# Editing a minibinder against a YlxR domain-containing protein

The starting design is a helical minibinder of 91 residues with no reliably predicted position on its target, a YlxR domain-containing protein from the Terrabacteria group. Every structure and outcome described here is computed, not measured.

Target sequence: MEPVRTCIGSRRRAPRSSLLRVVALGDGRVVADPKAVMPGRGAWLTPTVDAYELAVKRRAFRRALRLDREPDTSSVLEYLQGLTAAPASERPDTTEQAERLMDN

Starting binder sequence: SNEKILFKILKKIDNLSDKQLDKLMQVIHDLYVKGKFSAKEFKKELKKVLKDDPELYKFIVKIYDEGDEENRGYYFNQIQDYANDILLARQ

Folding the sequences together gives this model.
Amino acid sequence: MEPVRTCIGSRRRAPRSSLLRVVALGDGRVVADPKAVMPGRGAWLTPTVDAYELAVKRRAFRRALRLDREPDTSSVLEYLQGLTAAPASERPDTTEQAERLMDN
Amino acid sequence: SNEKILFKILKKIDNLSDKQLDKLMQVIHDLYVKGKFSAKEFKKELKKVLKDDPELYKFIVKIYDEGDEENRGYYFNQIQDYANDILLARQ
């Protein structure tokens, strides 16, 4: 028995495991939270660019995350694009921005 | 155990009014995100919000009392997100 959530883009309910959690940071950005452990208000999105674009068109990120202003959601798009562009690699965690490019 | 308690919480959340959902989310946000409440203050505020459903109050308090900091955060994320999901679905 798995909890369901509503995709903020499509407004369809789906099993939680099939959706991507996104979290508002306090600085106006929204980021992907694939492990669902980041603190803060979260919303859930079908992990496709189409659902992301629909959510942007509907201003769903701002509404769902209860924000005063339209957030910067670009890192969510980058995460989603990495899923489709990285065939069988460990790349999803290697997006150069927030990942430890210099780490070891 | 806590996963089963979580399911019971989510089923009861389905039946809360919009006003109750908003207040529940605020109390959880004040505790977990802002660190605003002591344990006693949290339980007091939660009890006010859930005065009409003492079982739901007990389930949420059980998650709070039995969780360590990381487990507590995960489960409160799930509760808060689900309450928000219900609100969004009703709009």
């Amino acid at each position: 028995m798995e909890p369901v959530r509503t995709c903020i883009g499509s407004r369809r309910r789906a099993p939680r495991s099939s959706l991507l959690r996104v979290v508002a940071l306090g600085d106006g950005r929204v980021v992907a939270d694939p492990k669902a452990v980041m603190p803060g208000r979260g919303a859930w999105l079908t992990p496709t660019v189409d659902a992301y674009e629909l959510a942007v068109k509907r201003r769903a990120f701002r509404r769902a995350l209860r924000l005063d202003r339209e957030p910067d959601t670009s890192s969510v798009l980058e995460y989603l694009q990495g899923l489709t562009a990285a065939p069988a690699s460990e790349r999803p965690d290697t997006t150069e921005q927030a990942e430890r490019l210099m780490d070891n | 155990s806590n996963e089963k308690i979580l399911f019971k919480i989510l089923k009861k959340i389905d039946n809360l009014s919009d006003k109750q959902l908003d207040k529940l989310m605020q109390v959880i946000h004040d505790l977990y995100v802002k660190g605003k409440f002591s344990a006693k203050e949290f339980k007091k505020e939660l009890k006010k919000v859930l005065k009409d459903d003492p079982e739901l109050y007990k389930f949420i308090v059980k998650i709070y009392d039995e969780g360590d900091e990381e487990n507590r955060g995960y489960y409160f994320n799930q509760i808060q997100d689900y309450a928000n999901d219900i609100l969004l679905a009703r709009q």

Each mutant is made from and compared with the current lead, which at first is the starting design.

## D85H

What happens when histidine replaces the binder's Asp85, in helix 5? The edit is predicted to be neutral and is not kept. It removes a negative charge, and His85 only grazes target Thr6. The aspartate has no dependable contacts to compare.

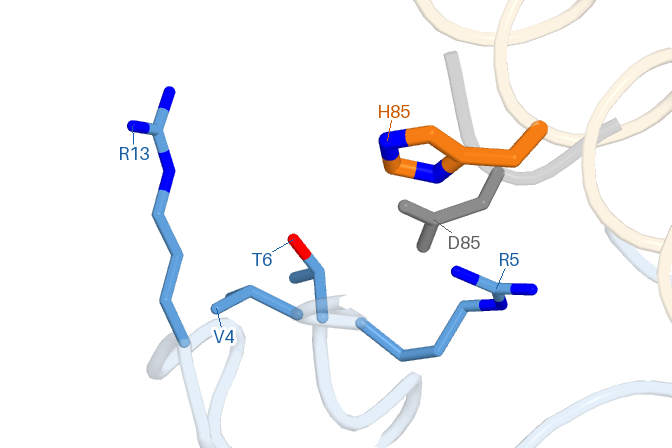
D85H beside target Val4, Arg5, Thr6 and Arg13, with the old side chain gray, the new one orange and target residues blue. These views use one predicted model apiece and draw its polar contacts as dashes; a bond that most other predictions lack is treated as absent in the text.

## N77Q and D81N

How does the binder fare with a longer amide at position 77 and an uncharged one at 81, both in helix 5? This mutant is inferior by the score and is dropped. Neither it nor the current lead docks convincingly, so contacts cannot explain the decline or assign it to either edit.

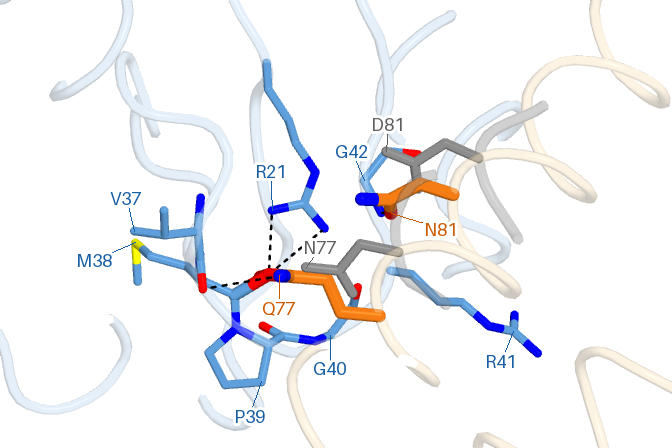
N77Q and D81N with target Arg21 and the stretch from Val37 to Gly42.

## D22S and A89V

What if Asp22 in binder helix 2 becomes a small, uncharged serine while Ala89 in helix 5 becomes a branched valine? The pair is level by the score and is set aside. The binder's placement remains uncertain.

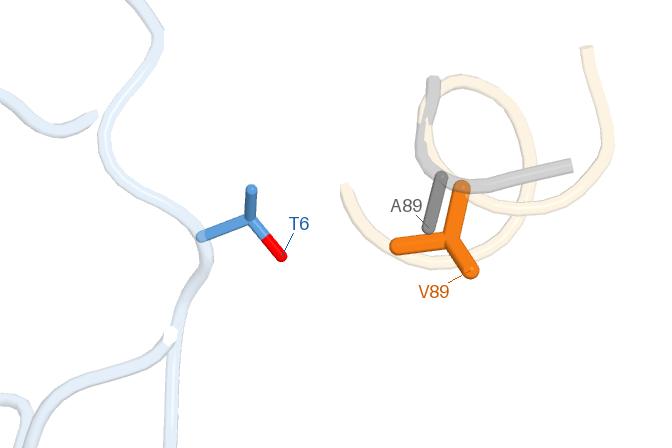
A89V near target Thr6.

## M25Q

Does it matter if polar glutamine replaces hydrophobic Met25 in binder helix 2? The prediction is neutral, so methionine stays. Gln25 brushes target Arg41 and Arg66 without forming a substantial contact.

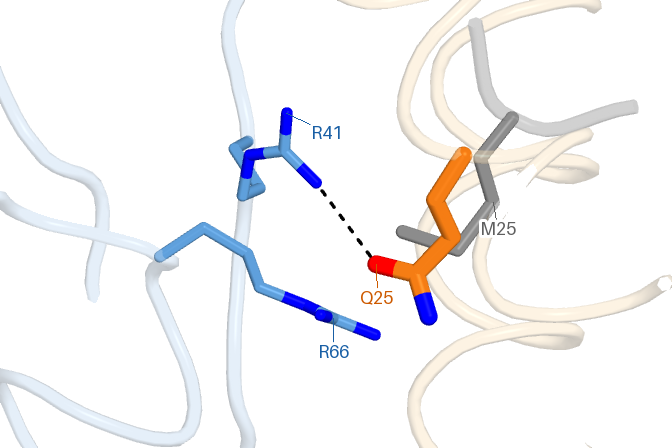
M25Q alongside target Arg41 and Arg66.

## F7L and Y82M

What comes of trading aromatic rings for leucine in binder helix 1 and methionine in helix 5? Together the edits are predicted to be neutral, and the current lead stands. No trustworthy pose emerges from which to read contacts.

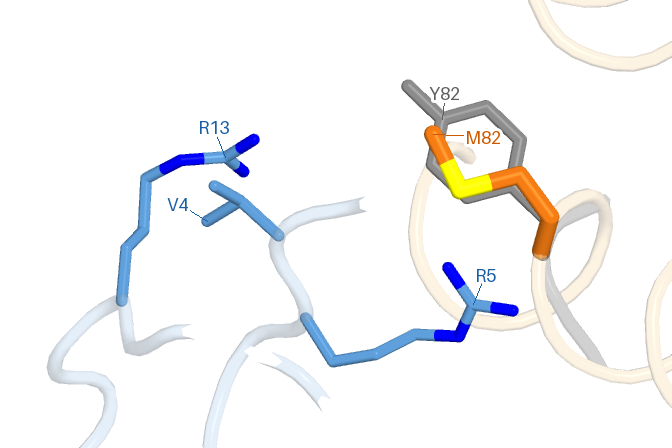
Y82M with target Val4, Arg5 and Arg13.

## Y82F

What if the binder's Tyr82 keeps its ring and loses only its hydroxyl? By the score this is about even, and tyrosine is retained. With the pose still unresolved, the hydroxyl's role cannot be judged.

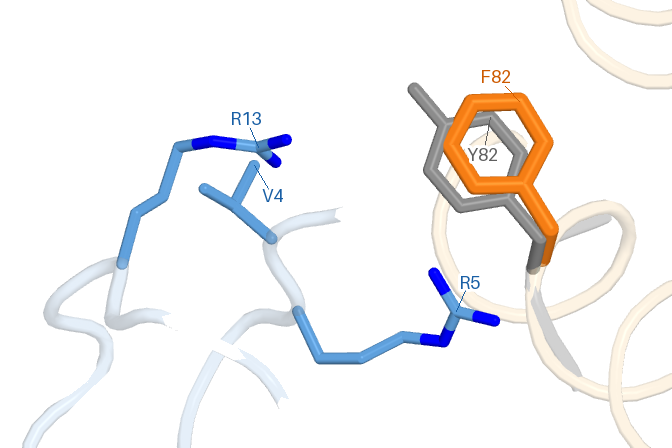
Y82F with target Val4, Arg5 and Arg13.

## N77G

How does binder helix 5 respond to losing the Asn77 side chain? The edit is predicted to be deleterious and is discarded. Glycine lacks the side-chain amide and generally loosens helices, but there is no reliable pose to show whether either matters here.

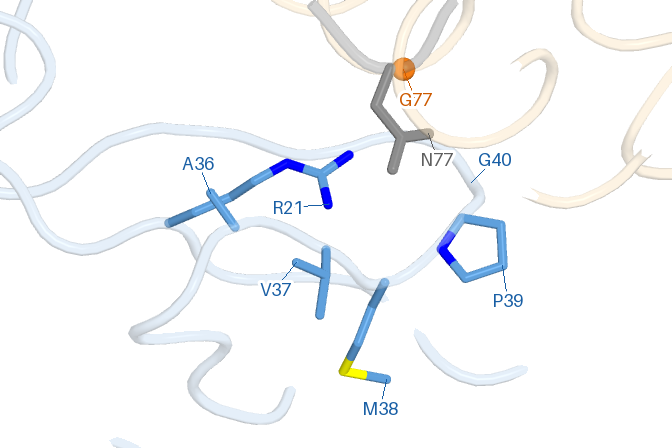
N77G with target Arg21 and the loop from Ala36 to Gly40.

## L10D

What follows when acidic aspartate replaces hydrophobic Leu10 in binder helix 1? This mutant is far superior by the score and becomes the current lead. Where the binder previously had no settled position, Asp10 now forms a salt bridge with target Arg5. The target is rich in arginine, and a well-placed negative charge plausibly helps fix one orientation against it.

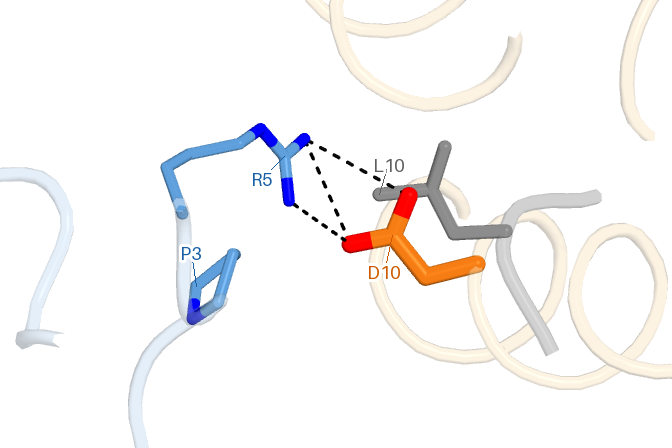
L10D next to target Pro3 and Arg5.

## L6F

With Asp10 in place, what does phenylalanine do one helical turn away, at binder position 6? It is predicted to be deleterious, so Leu6 stays. Both side chains rest against target Pro3, and the mutant even adds packing between binder Glu3 and target Glu2. These contacts do not account for the decline.

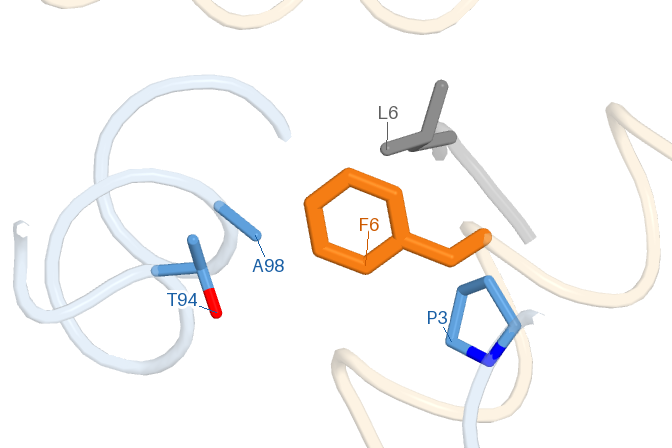
L6F with target Pro3, Thr94 and Ala98, the old binder superimposed on the new pose.

## D85E

What is the effect of lengthening the binder's Asp85 by a methylene while keeping its charge? The edit is predicted to be beneficial and joins L10D in the current lead. Asp85 makes a hydrogen bond to target Thr6 and a salt bridge to target Arg13. Glu85 gives up that bridge, lies against target Arg5 and Thr6, and hydrogen-bonds to both the backbone and side chain of Thr6. Binder Gln78 loses its hydrogen bond to target Arg5.

A longer, flexible acid seems to fit Thr6 well enough to outweigh these losses. Histidine hardly engages that residue, although it is tried only in a binder without Asp10.

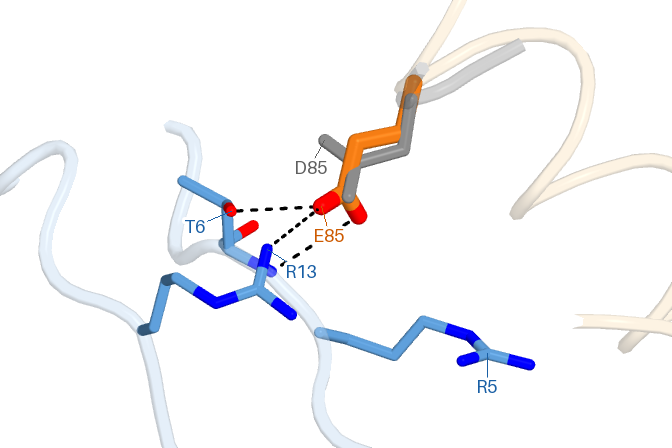
D85E among target Arg5, Thr6 and Arg13.

## D10G and N77Y

How does the binder fare with glycine at position 10 and tyrosine at 77? The mutant is far inferior by the score and is rejected. Gly10 has no lasting contact, so the salt bridge to target Arg5 disappears. Asn77 leans on target Arg21 and hydrogen-bonds to the backbone of target Ala36 and Met38. Tyr77 loses those bonds, packing against target Arg21, Val37, Met38 and Pro39. Either loss of polar contact could be costly, and the pair cannot separate them.

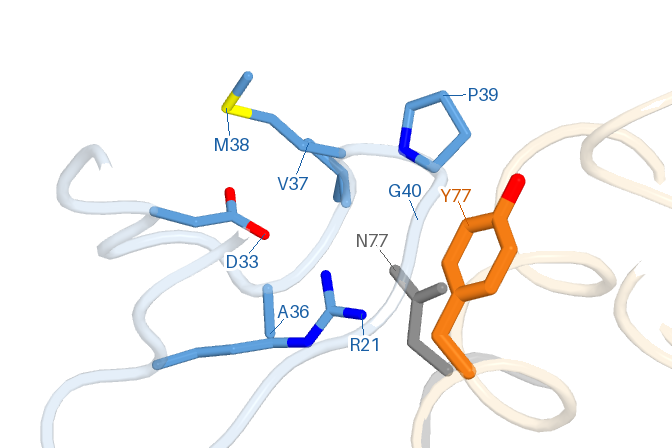
N77Y with target Arg21, Asp33 and the loop from Ala36 to Gly40.

## N77Q

What does glutamine do at binder position 77 as the only edit? It is inferior by the score, and Asn77 remains. Gln77 keeps the contact with target Arg21 and the backbone hydrogen bond to Ala36, but not the one to Met38. Binder Gln78 gains a hydrogen bond to target Arg16, while its packing against target Trp44 and binder Asp81's hydrogen bond to Trp44 both vanish.

Asparagine's shorter amide probably matches the spacing of this target loop. That reading agrees with the decline of every mutant carrying glycine, glutamine or tyrosine here.

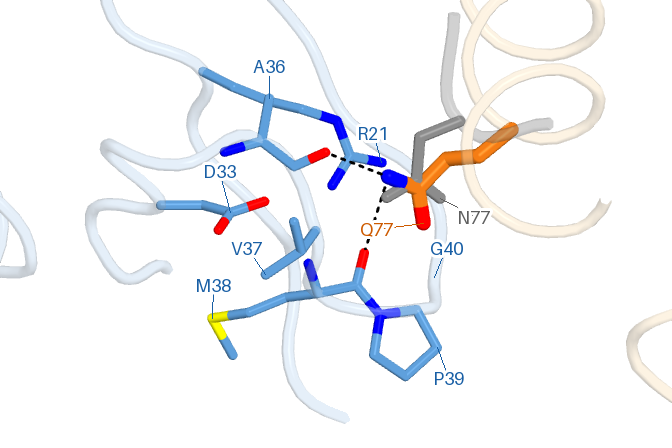
N77Q with target Arg21, Asp33 and the loop from Ala36 to Gly40.

## F7Y and L88I

What results from adding a hydroxyl to the binder's Phe7 and moving the branch point of Leu88 in helix 5? The combination is predicted to be neutral and is not adopted. Tyr7 sits against target Met1, as phenylalanine does. Ile88 preserves leucine's backbone hydrogen bond and packing with target Arg63 but loses touch with Ala64. Binder Asp22 gains a salt bridge to target Arg66, and binder Gln78 a backbone hydrogen bond to target Arg5, so gains and losses may cancel.

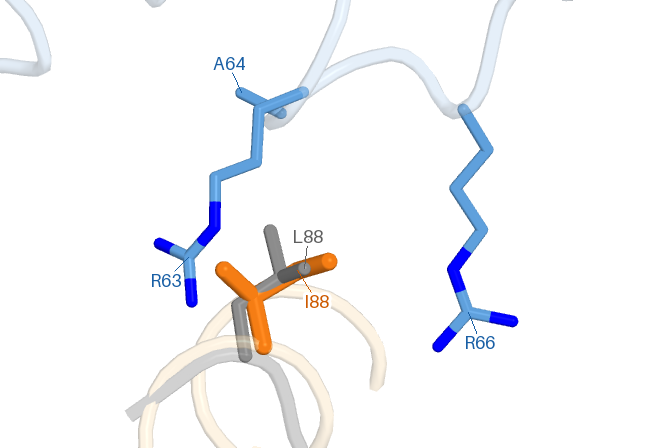
L88I beside target Arg63, Ala64 and Arg66.

## L6F and N84W

What if aromatic rings replace both Leu6 in binder helix 1 and Asn84 in helix 5? The pair is predicted to be strongly deleterious and is dropped. Unlike the packed leucine, Phe6 only skims target Pro3, along with Arg16. Trp84 retains asparagine's hydrogen bond to the backbone of target Ala64 and packs against Ala64 and Arg66, but loses the hydrogen bond to Arg66. Binder Gln78 gains a backbone hydrogen bond to target Arg5.

L6F alone costs less, which suggests that tryptophan adds harm, perhaps because it has no side-chain oxygen to offer arginine. That comparison uses an earlier lead, however, so N84W is not isolated.

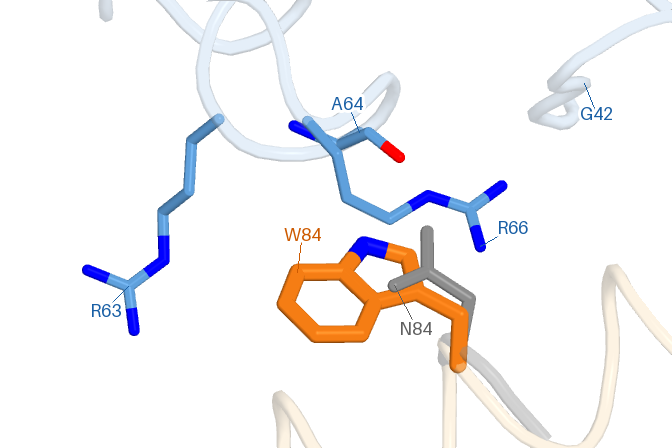
N84W with target Gly42, Arg63, Ala64 and Arg66.

## F7L and Y32H

How do smaller side chains fare at position 7 in binder helix 1 and position 32 in helix 2? The mutant is superior by the score, and both edits enter the current lead. Phe7 contacts only target Met1, whereas Leu7 nestles against Met1, Glu2 and Pro3. His32 rests on target Pro39, as tyrosine does. Leucine may follow the target's N-terminus more closely than a flat ring can, but neither edit is tested alone, and F7L with Y82M is neutral in the starting design.

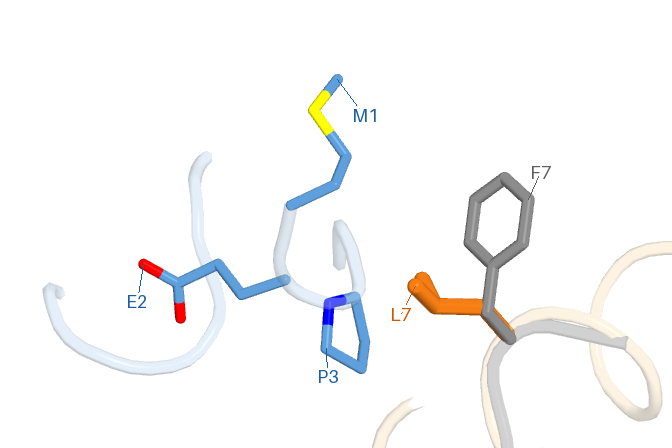
F7L against target Met1, Glu2 and Pro3.

## L88P

What does proline do in place of Leu88, near the end of binder helix 5? By the score it is far inferior, so leucine stays. The backbone hydrogen bond to target Arg63 and the packing against Arg63 and Ala64 are lost, leaving a glancing contact with target Arg66. A new backbone hydrogen bond between binder Gln78 and target Arg5 does not compensate. Proline lacks a backbone NH and probably distorts the helix end, whereas isoleucine preserves the Arg63 contacts.

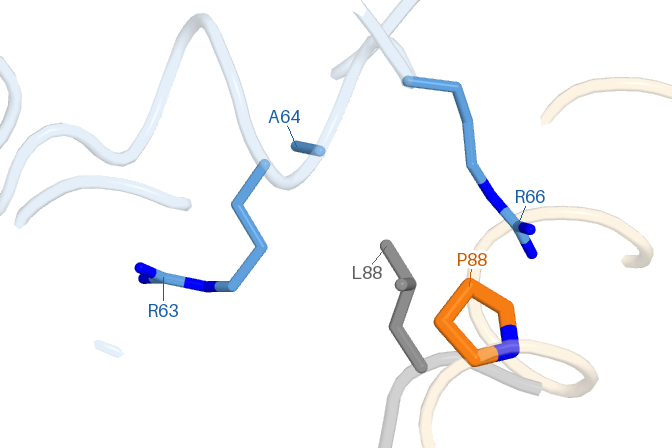
L88P beside target Arg63, Ala64 and Arg66.

## The design with F7L, L10D, Y32H and D85E

The best design overall carries these four edits. It is far superior to the start by the score, and its interface is predicted with confidence.

Final binder sequence: SNEKILLKIDKKIDNLSDKQLDKLMQVIHDLHVKGKFSAKEFKKELKKVLKDDPELYKFIVKIYDEGDEENRGYYFNQIQDYANEILLARQ

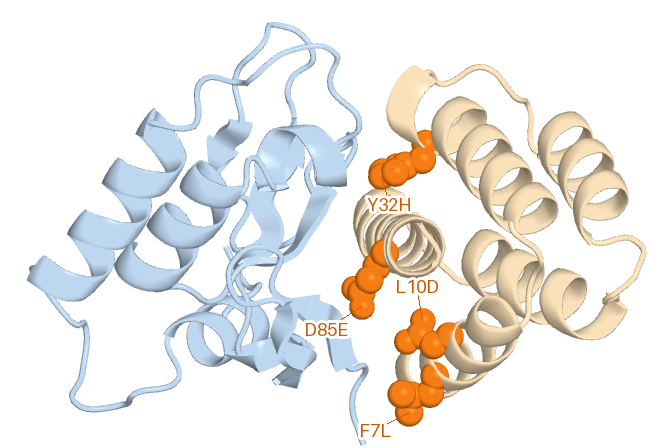
The whole final complex, with the target pale blue, the binder pale orange and side chains that differ from the start as orange spheres.

## What this target wants from a binder

The predictions favor well-placed acids facing the target's arginines. Binder Asp10, paired with target Arg5, brings the largest gain. Binder Glu3 and Asp81 also form salt bridges, with target Arg16 and Arg21 respectively, though neither is tested alone.

Binder helix 5 carries much of the modelled interface, and side-chain length matters along it. The predictions prefer asparagine at 77 for the target backbone at Ala36 and Met38, and glutamate at 85 for target Thr6. They also support keeping Asn84 for target Ala64 and Arg66, and an aliphatic residue such as Leu88 against target Arg63. Around this helix, binder Leu6 and Leu7 cover the target's N-terminus, while binder His32 and Val33 meet target Pro39.

The predictions disfavor replacing binder Asn77, putting phenylalanine at 6 or putting proline at 88. Paired edits also argue against removing the acid at 10 or placing tryptophan at 84. In these models, extra packing from a large ring does not make up for lost polar contacts.